# Refining a minibinder against a Roseburia cobinamide kinase

The target is the bifunctional adenosylcobinamide kinase/adenosylcobinamide-phosphate guanylyltransferase of an unclassified Roseburia, possibly a single domain of it. Every structure and outcome here is computed, and none comes from an assay.

Target sequence: MIVITGGAYQGKLEVAKNLCKKKNPVIAEGESASQKELEQADIIAHFHLYIKRLMEEGGVPENQVQELIQKNPTVILEITQLGCGVVPMEAFDRSYREKVGRISCQLAETAEAVYLVNCGISKRLK

Starting binder, 83 residues: SREEEERRRREEVEEEYEDQAAFLIEQLRRRGVSEKTVEEFAELMRESLERAEKDPSLLEELSASAGETDDPDLLIELIAAAN

Modelled complex:
């Protein structure tokens, strides 16, 4: 799998589309897509919002993410870096930021490639 | 004037961005990230600034990168994990 990350509004989705070999990639929205849509997608947009759904459902997001990657091992994940920004200090928001950060690191360790995107420019870190 | 204040704000954002980029580069080296990866990160930061200087519509993207890293350890650990 491939990780595309960076702050909000940095142009990550366009980078993901350009990396995809398909002319018309299937893009699933992490906030709302069904599990089957996520398993079949070429690109999952807003993966940090998928993690949010998993936390709200009360499961173990780390296990559910690994299961998804096993079923879709070539997927491109677009993930927003949540440590970039002033965020409300509510307990859930802290736990959410930490969870996204931890899962993003786990994904980065196993990914085939990791791209960091800033101001529409991307660099491959791995 | 309003124009001078806007120019000063833009210059302040650019300076904060440069300071943050320099700080992150130093932290990545201390963390043991490979020089190749540090150079890719540094080039990304430099190219982003050059682009934003030529395109005023990118000021918010640059400001988000510069002033919104309230937990730099998260980005440092992600880059280290990728390395």
């Amino acid at each position: 799998m491939i990780v595309i990350t960076g702050g909000a509004y940095q142009g990550k989705l366009e980078v993901a589309k350009n990396l995809c070999k398909k002319k018309n990639p299937v893009i699933a929205e992490g906030e709302s897509a069904s599990q089957k849509e996520l398993e079949q997608a070429d690109i999952i947009a807003h993966f940090h919002l998928y993690i949010k759904r998993l936390m709200e459902e009360g499961g173990v997001p780390e296990n559910q993410v690994q299961e998804l990657i096993q079923k879709n091992p070539t997927v491109i994940l677009e993930i927003t870096q949540l440590g970039c920004g002033v965020v409300p200090m509510e307990a859930f928001d802290r736990s959410y930021r930490e969870k996204v950060g931890r899962i993003s690191c786990q994904l980065a360790e196993t990914a085939e490639a990791v791209y960091l995107v800033n101001c529409g420019i991307s660099k491959r870190l791995k | 004037s309003r124009e001078e204040e806007e120019r000063r704000r833009r210059e302040e954002v650019e300076e904060e961005y440069e300071d943050q980029a320099a700080f992150l580069i130093e932290q990545l080296r201390r963390r043991g990230v490979s020089e190749k990866t540090v150079e890719e990160f540094a080039e990304l930061m430099r190219e982003s600034l050059e682009r934003a200087e030529k395109d005023p519509s990118l000021l918010e993207e640059l400001s988000a990168s510069a002033g919104e890293t309230d937990d730099p350890d998260l980005l440092i650990e992600l880059i280290a994990a990728a390395n």

The binder's helix 2 lies along the target strands that carry Leu116, Asn118, Ile121 and Lys123, while binder Tyr17 reaches from helix 1 to hydrogen-bond with Asn118. Helix 3 and the loop after it meet target loops at Gln10, Gly83, Gly85 and Cys119. Helix 4 rests against the target helix bearing Arg97, Ser104 and Cys105, and against nearby strands.

Each trial mutates the current lead, the best design so far, and is compared with it.

## Trial 1: V13I

V13I, in helix 1, leaves the ranking about where it was. Neither valine nor the slightly larger isoleucine makes steady contact with the target. Binder Glu68 loses its contact with target Gly85 at no evident cost, and the starting design remains the current lead.

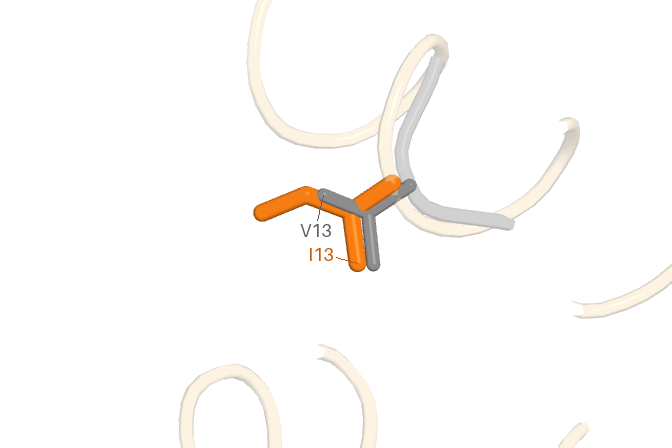
V13I, with no target residue near enough to draw; close-ups show the old side chain in gray, the new in orange and target residues in blue. In every panel, a dashed line is a polar contact in that particular model; some don't hold up in repeat predictions, and the text doesn't count them.

## Trial 2: L44Y

L44Y, in helix 2, is predicted to impair binding severely. Leucine nestles against target Leu116, Asn118, Ile121 and Lys123. Tyrosine keeps these contacts and adds hydrogen bonds to the target backbone. However, binder Tyr17 loses its bond to Asn118, and binder Glu43 loses its packing and salt bridge with Lys123. The ring probably fits only at its neighbours' expense, and leucine stays.

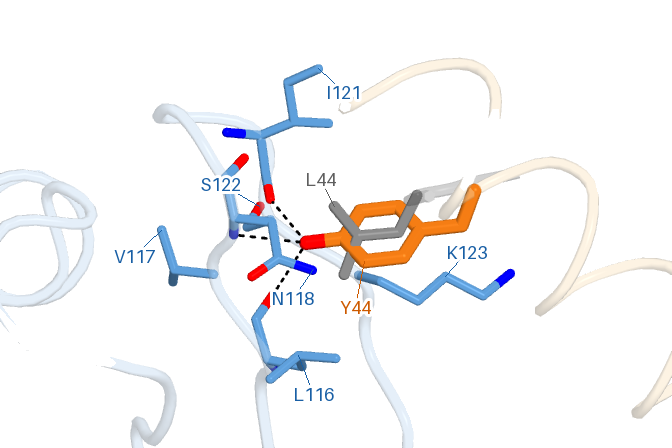
L44Y beside target Leu116, Asn118, Ile121 and Lys123.

## Trial 3: E40D and L74Q

With E40D and L74Q together, the design ranks higher. Position 40 in helix 2 only grazes target Lys123 and Arg124, before and after. In helix 4, Leu74 lay against target Arg97, whereas glutamine hydrogen-bonds to that residue's backbone and packs against Gly101. An amide plausibly suits this accessible stretch of backbone, though neither mutation can be credited alone.

Binder Ala66 and Thr69 also gain hydrogen bonds to target Asn118 and Gly83, respectively, while binder Ser65 loses its bond to Asn118 and Glu47 its salt bridge to target Lys123. Both mutations enter the current lead.

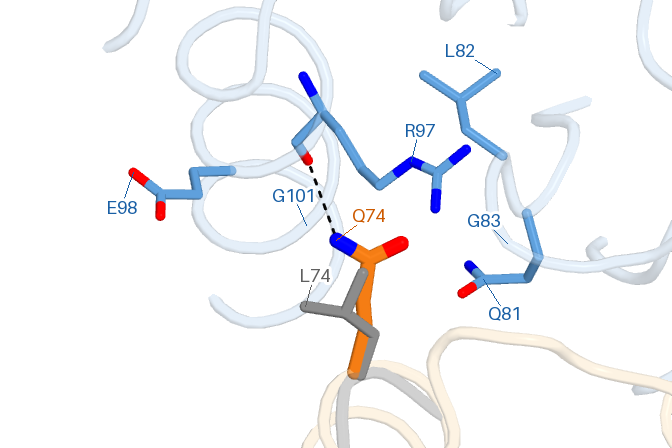
L74Q among target Gln81, Gly83, Arg97 and Gly101.

## Trial 4: L78I

L78I, in helix 4, is inferior by the score. Leucine spans target Thr5, Gln81, Ser104 and Cys105, but isoleucine reaches only Ser104. The binder loop also loses the hydrogen bonds from Ala66 and Thr69. Branching closer to the backbone seems to leave this surface poorly covered, so leucine is kept.

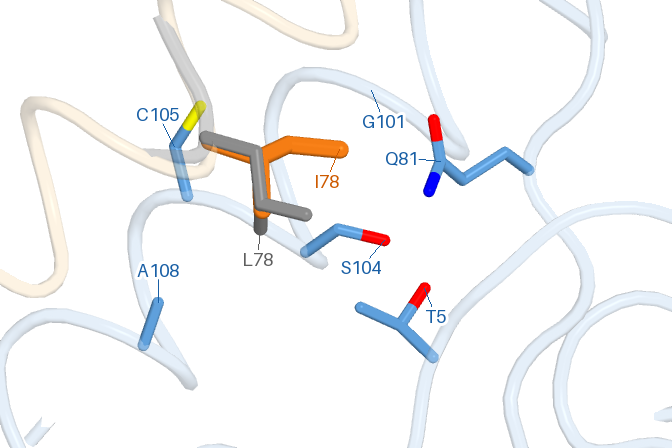
L78I near target Thr5, Gln81, Ser104 and Cys105.

## Trial 5: E47F

The design ranks lower with E47F, in helix 2. Glutamate only brushes target Ile121, and phenylalanine does no more, so the ring finds no real hydrophobic partner. Binder Ala66 and Thr69 again lose their hydrogen bonds. Removing an acid near target Lys123 may also matter, although the current lead has no salt bridge here. Glutamate stays.

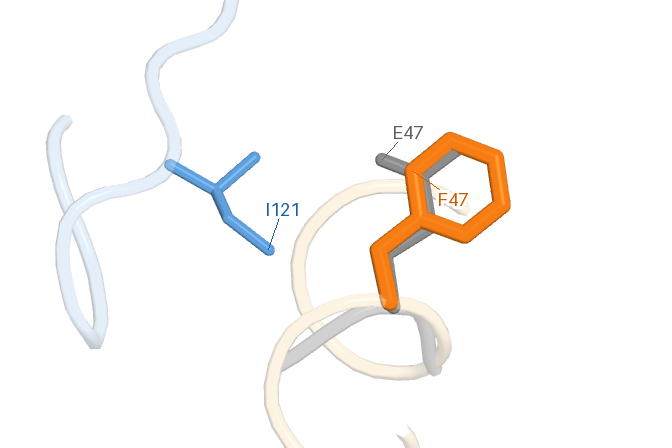
E47F next to target Ile121.

## Trial 6: A66H

A66H, in the loop after helix 3, is predicted to impair binding. Alanine's backbone hydrogen-bonds to target Asn118, while histidine has no steady contact. Binder Asp70 also loses its backbone bond to target Gly83 and its salt bridge with Arg97. The larger side chain probably unseats the loop, and the mutation is dropped.

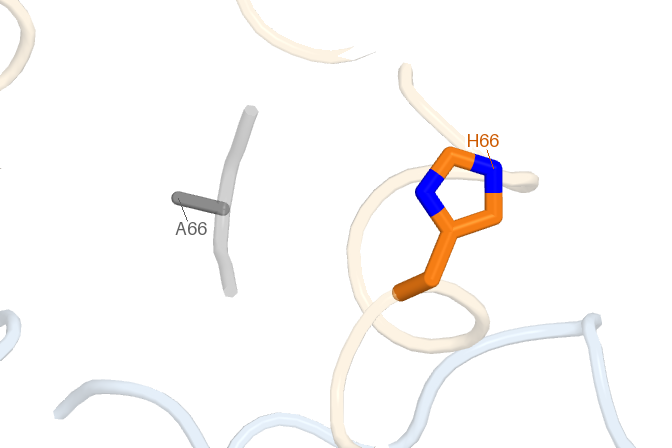
A66H, with the old binder laid onto the new pose and no target residue near enough to draw.

## Trial 7: A64H

A64H, in helix 3, makes no appreciable difference to the ranking. Alanine skims the target loops around Ala8, Gln10 and Gly85, and histidine settles against Gly85. Binder Gln74 shifts its packing from target Gly101 to Arg97, and binder Leu78 leaves Gln81. There appears to be room for a ring but little reward, so the current lead stands.

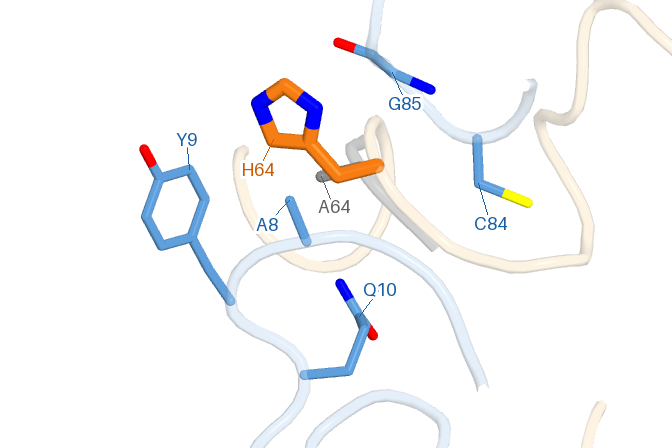
A64H with target Ala8, Gln10, Cys84 and Gly85.

## Trial 8: L44I

With L44I, the design is inferior by the score. Isoleucine touches all of leucine's partners, plus target Val117 and Ser122. Binder Asp40 gains a salt bridge to target Lys123, while binder Glu43 stops packing there and Leu78 leaves target Gln81. The contacts do not clearly explain the decline. Since both an isomer and a larger ring fare worse, leucine's particular shape probably matters, and it is retained.

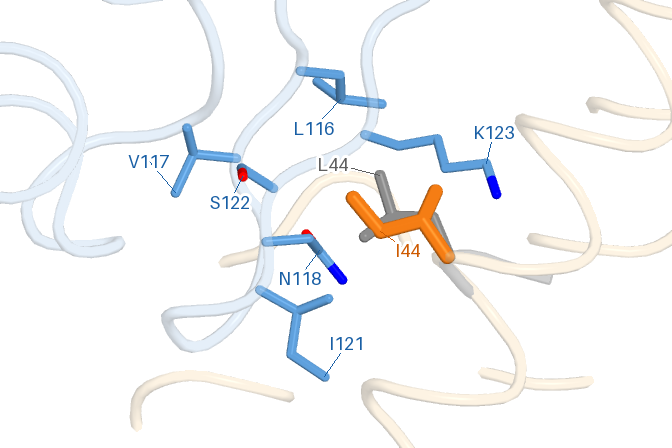
L44I against target Leu116, Val117, Asn118, Ile121, Ser122 and Lys123.

## Trial 9: E43Q

E43Q, in helix 2, ranks level with the current lead. Glutamate packs against target Lys123 and forms a salt bridge with it. Glutamine keeps the packing and substitutes a hydrogen bond, suggesting that a polar side chain of this length serves without the charge. The mutation is not carried forward.

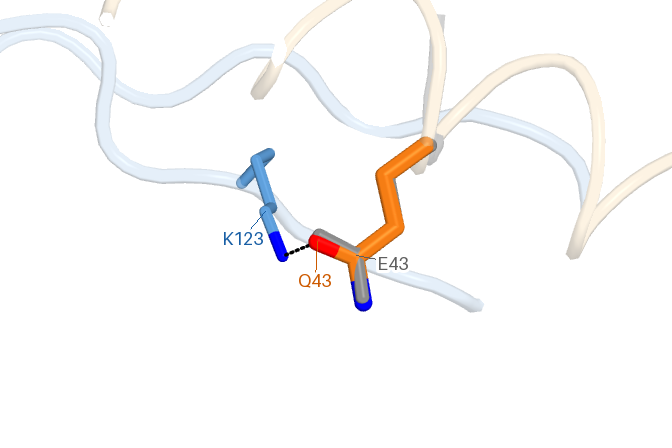
E43Q facing target Lys123.

## Trial 10: E61M

Predicted binding is essentially unchanged by E61M, in helix 3. The hydrogen bond to target Gln10 comes from the binder's backbone and survives. Methionine adds packing against Gln10 and target Cys119, but binder Gln74 and Leu78 lose contact with target Gly101 and Gln81, respectively. Gains and losses may cancel, and glutamate remains.

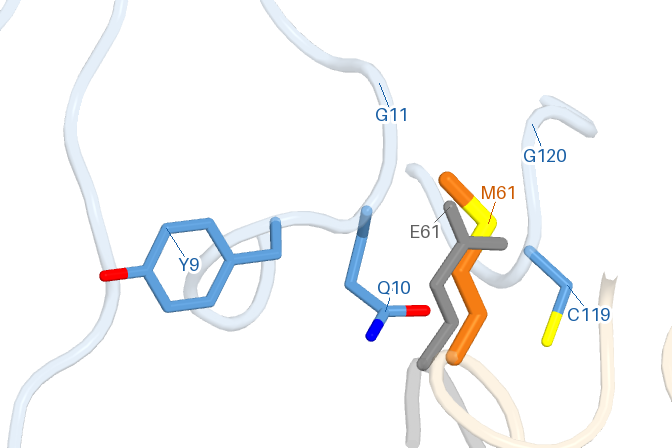
E61M near target Tyr9, Gln10 and Cys119.

## Trial 11: L44W and T69L

The pair L44W and T69L ranks far lower. Tryptophan still lies against target Leu116, Asn118 and Lys123, and it hydrogen-bonds to the Ile121 backbone. Yet binder Glu43 loses its hold on Lys123, and Met45 leaves Asn118. In the binder loop, Thr69 bonded to the backbone of target Gly83 and touched Cys84, whereas leucine has no hydroxyl and makes no steady contact. Crowding at 44 would echo the tyrosine result, but either mutation could be responsible. Neither is kept.

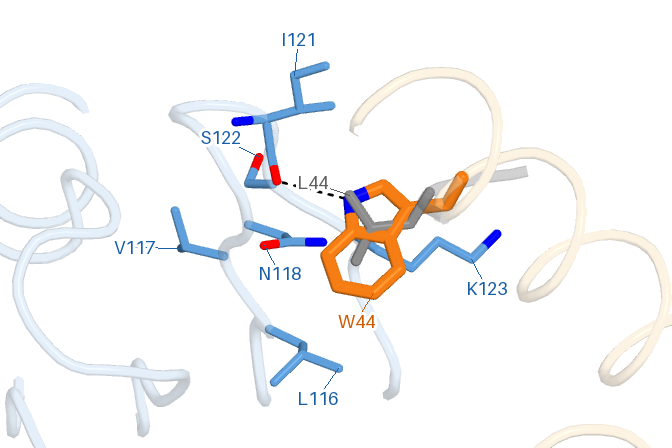
L44W with target Leu116, Val117, Asn118, Ile121 and Lys123.

## Trial 12: Y17I

Y17I, in helix 1, is predicted to impair binding greatly. Tyrosine hydrogen-bonds to target Asn118, while the shorter, nonpolar isoleucine has no steady target contact. Binder Met45 and Ala66 lose their contacts with Asn118 too, which suggests that tyrosine helps organize the binder around this residue. It stays in the current lead.

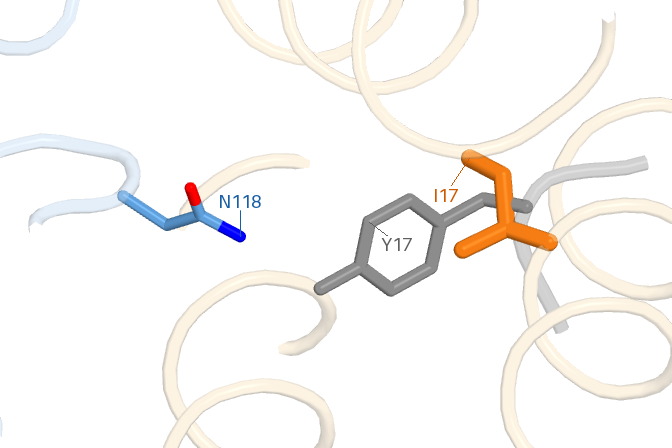
Y17I and target Asn118.

## Trial 13: E61Y

E61Y is inferior by the score. Tyrosine preserves the backbone bond to target Gln10 and adds packing against Tyr9. Farther away, binder Thr69 loses its bond to target Gly83, and binder Leu78 leaves Gln81 and Cys105. Flexible methionine is tolerated here, so the rigid ring may be shifting the binder. The mutation is set aside.

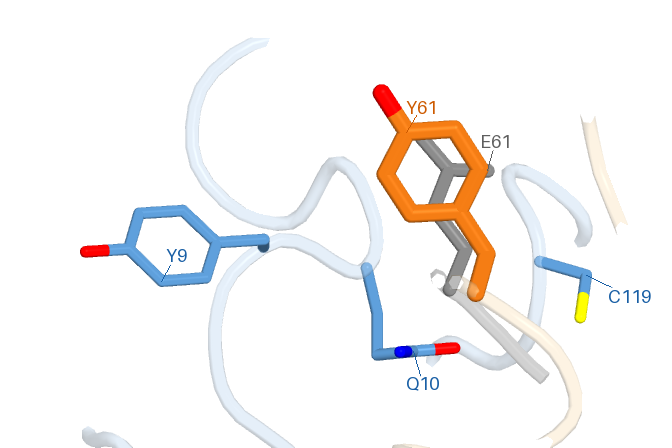
E61Y beside target Tyr9, Gln10 and Cys119.

## Trial 14: D40A

D40A, in helix 2, is predicted to improve binding. Like aspartate, alanine only grazes target Lys123 and Arg124, and it now brushes Leu125 as well. The gains lie nearby: binder Thr37 packs against Leu125 and hydrogen-bonds to its backbone, and binder Glu47 recovers its salt bridge with Lys123. Binder Thr69 loses its contact with target Cys84. A small, helix-favoring residue may let helix 2 settle closer to the strand. This design becomes the current lead.

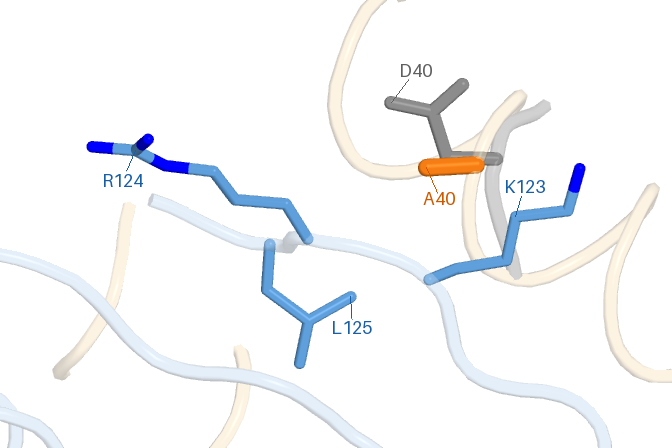
D40A alongside target Lys123, Arg124 and Leu125.

## Trial 15: V13I and D71F

Combining V13I with D71F ranks lower. Position 13 again has no steady target contact. In the binder loop, Asp71 lightly touches target Gly83 and Arg97, whereas phenylalanine presses against Gly83 and Cys84. Binder Asp70 loses its backbone bond to Gly83, and Ala66 its bond to target Asn118. V13I was neutral in the starting design, so the ring is the likelier cause, although it is never tested alone. Both are discarded.

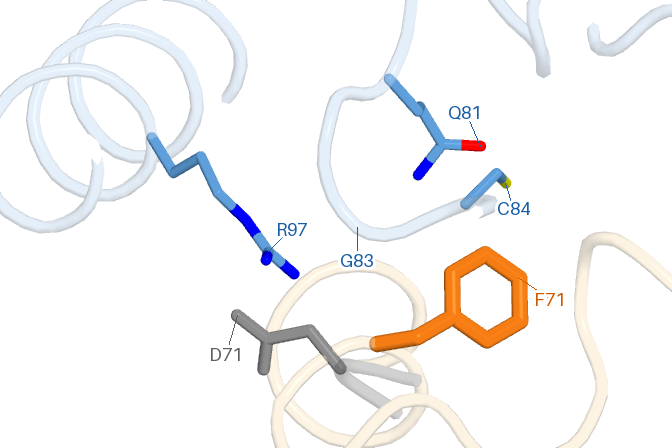
D71F near target Gln81, Gly83, Cys84 and Arg97.

## Trial 16: S48A

S48A, in helix 2, leaves the ranking roughly unchanged. Alanine keeps serine's packing against target Asn118 and Cys119 but gives up its hydrogen bonds to Asn118. Binder Thr37 and Ala66 also lose their hydrogen bonds, while Glu47 and Leu75 gain packing against target Ile121 and Leu116, respectively. A small side chain seems sufficient even without a hydroxyl. The current lead keeps serine.

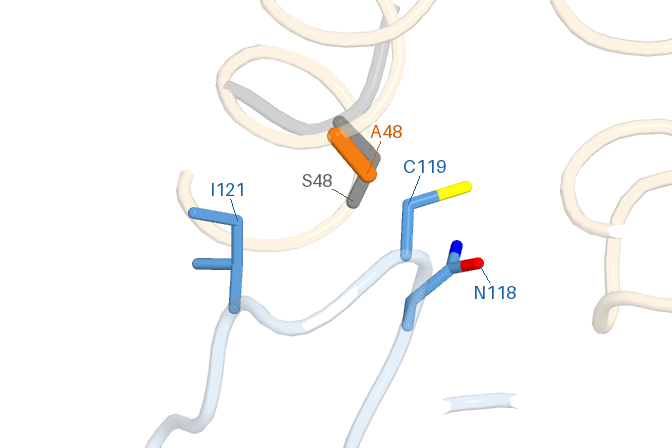
S48A against target Asn118, Cys119 and Ile121.

## The resulting design

The best design is that of trial 14, which differs from the start by E40A (by way of aspartate) and L74Q. It ranks higher than the starting design, and its interface is predicted with confidence.

Final sequence: SREEEERRRREEVEEEYEDQAAFLIEQLRRRGVSEKTVEAFAELMRESLERAEKDPSLLEELSASAGETDDPDQLIELIAAAN

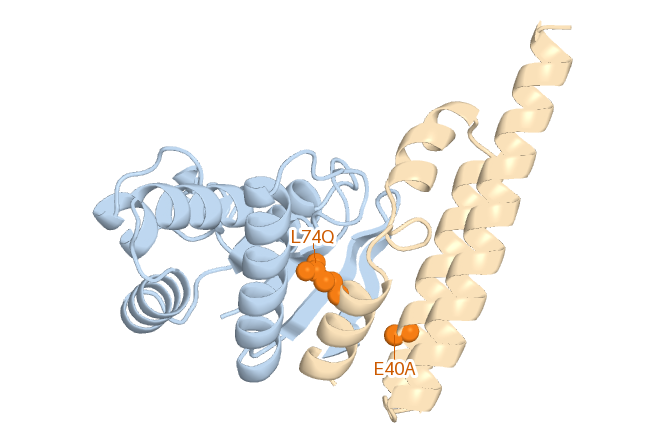
The final complex, with the target in pale blue, the binder in pale orange and the side chains that differ from the start as orange spheres.

## What this target wants from a binder

The predictions favor a close fit along target Leu116 to Lys123, centred on Asn118. Binder position 17 is best served by tyrosine, which can reach Asn118, and position 44 by leucine. Position 48 accepts serine or alanine, and position 43 glutamate or glutamine opposite target Lys123. Alanine is preferred to aspartate at 40, apparently letting binder Thr37 reach target Leu125.

On helix 4, the predictions favor leucine at 78, covering target Gln81, Ser104 and Cys105. Glutamine at 74 bonds to the backbone of target Arg97, though its benefit is seen only alongside E40D. The preceding binder loop does well with a small residue at 66 and with polar residues at 69 to 71, near target Gly83 and Arg97.

The changes to avoid are isoleucine at 17, 44 or 78, and rings at 44, 47, 61, 66 and probably 71. Extra contacts from one side chain are a poor guide, since they often come with losses elsewhere in the modelled interface.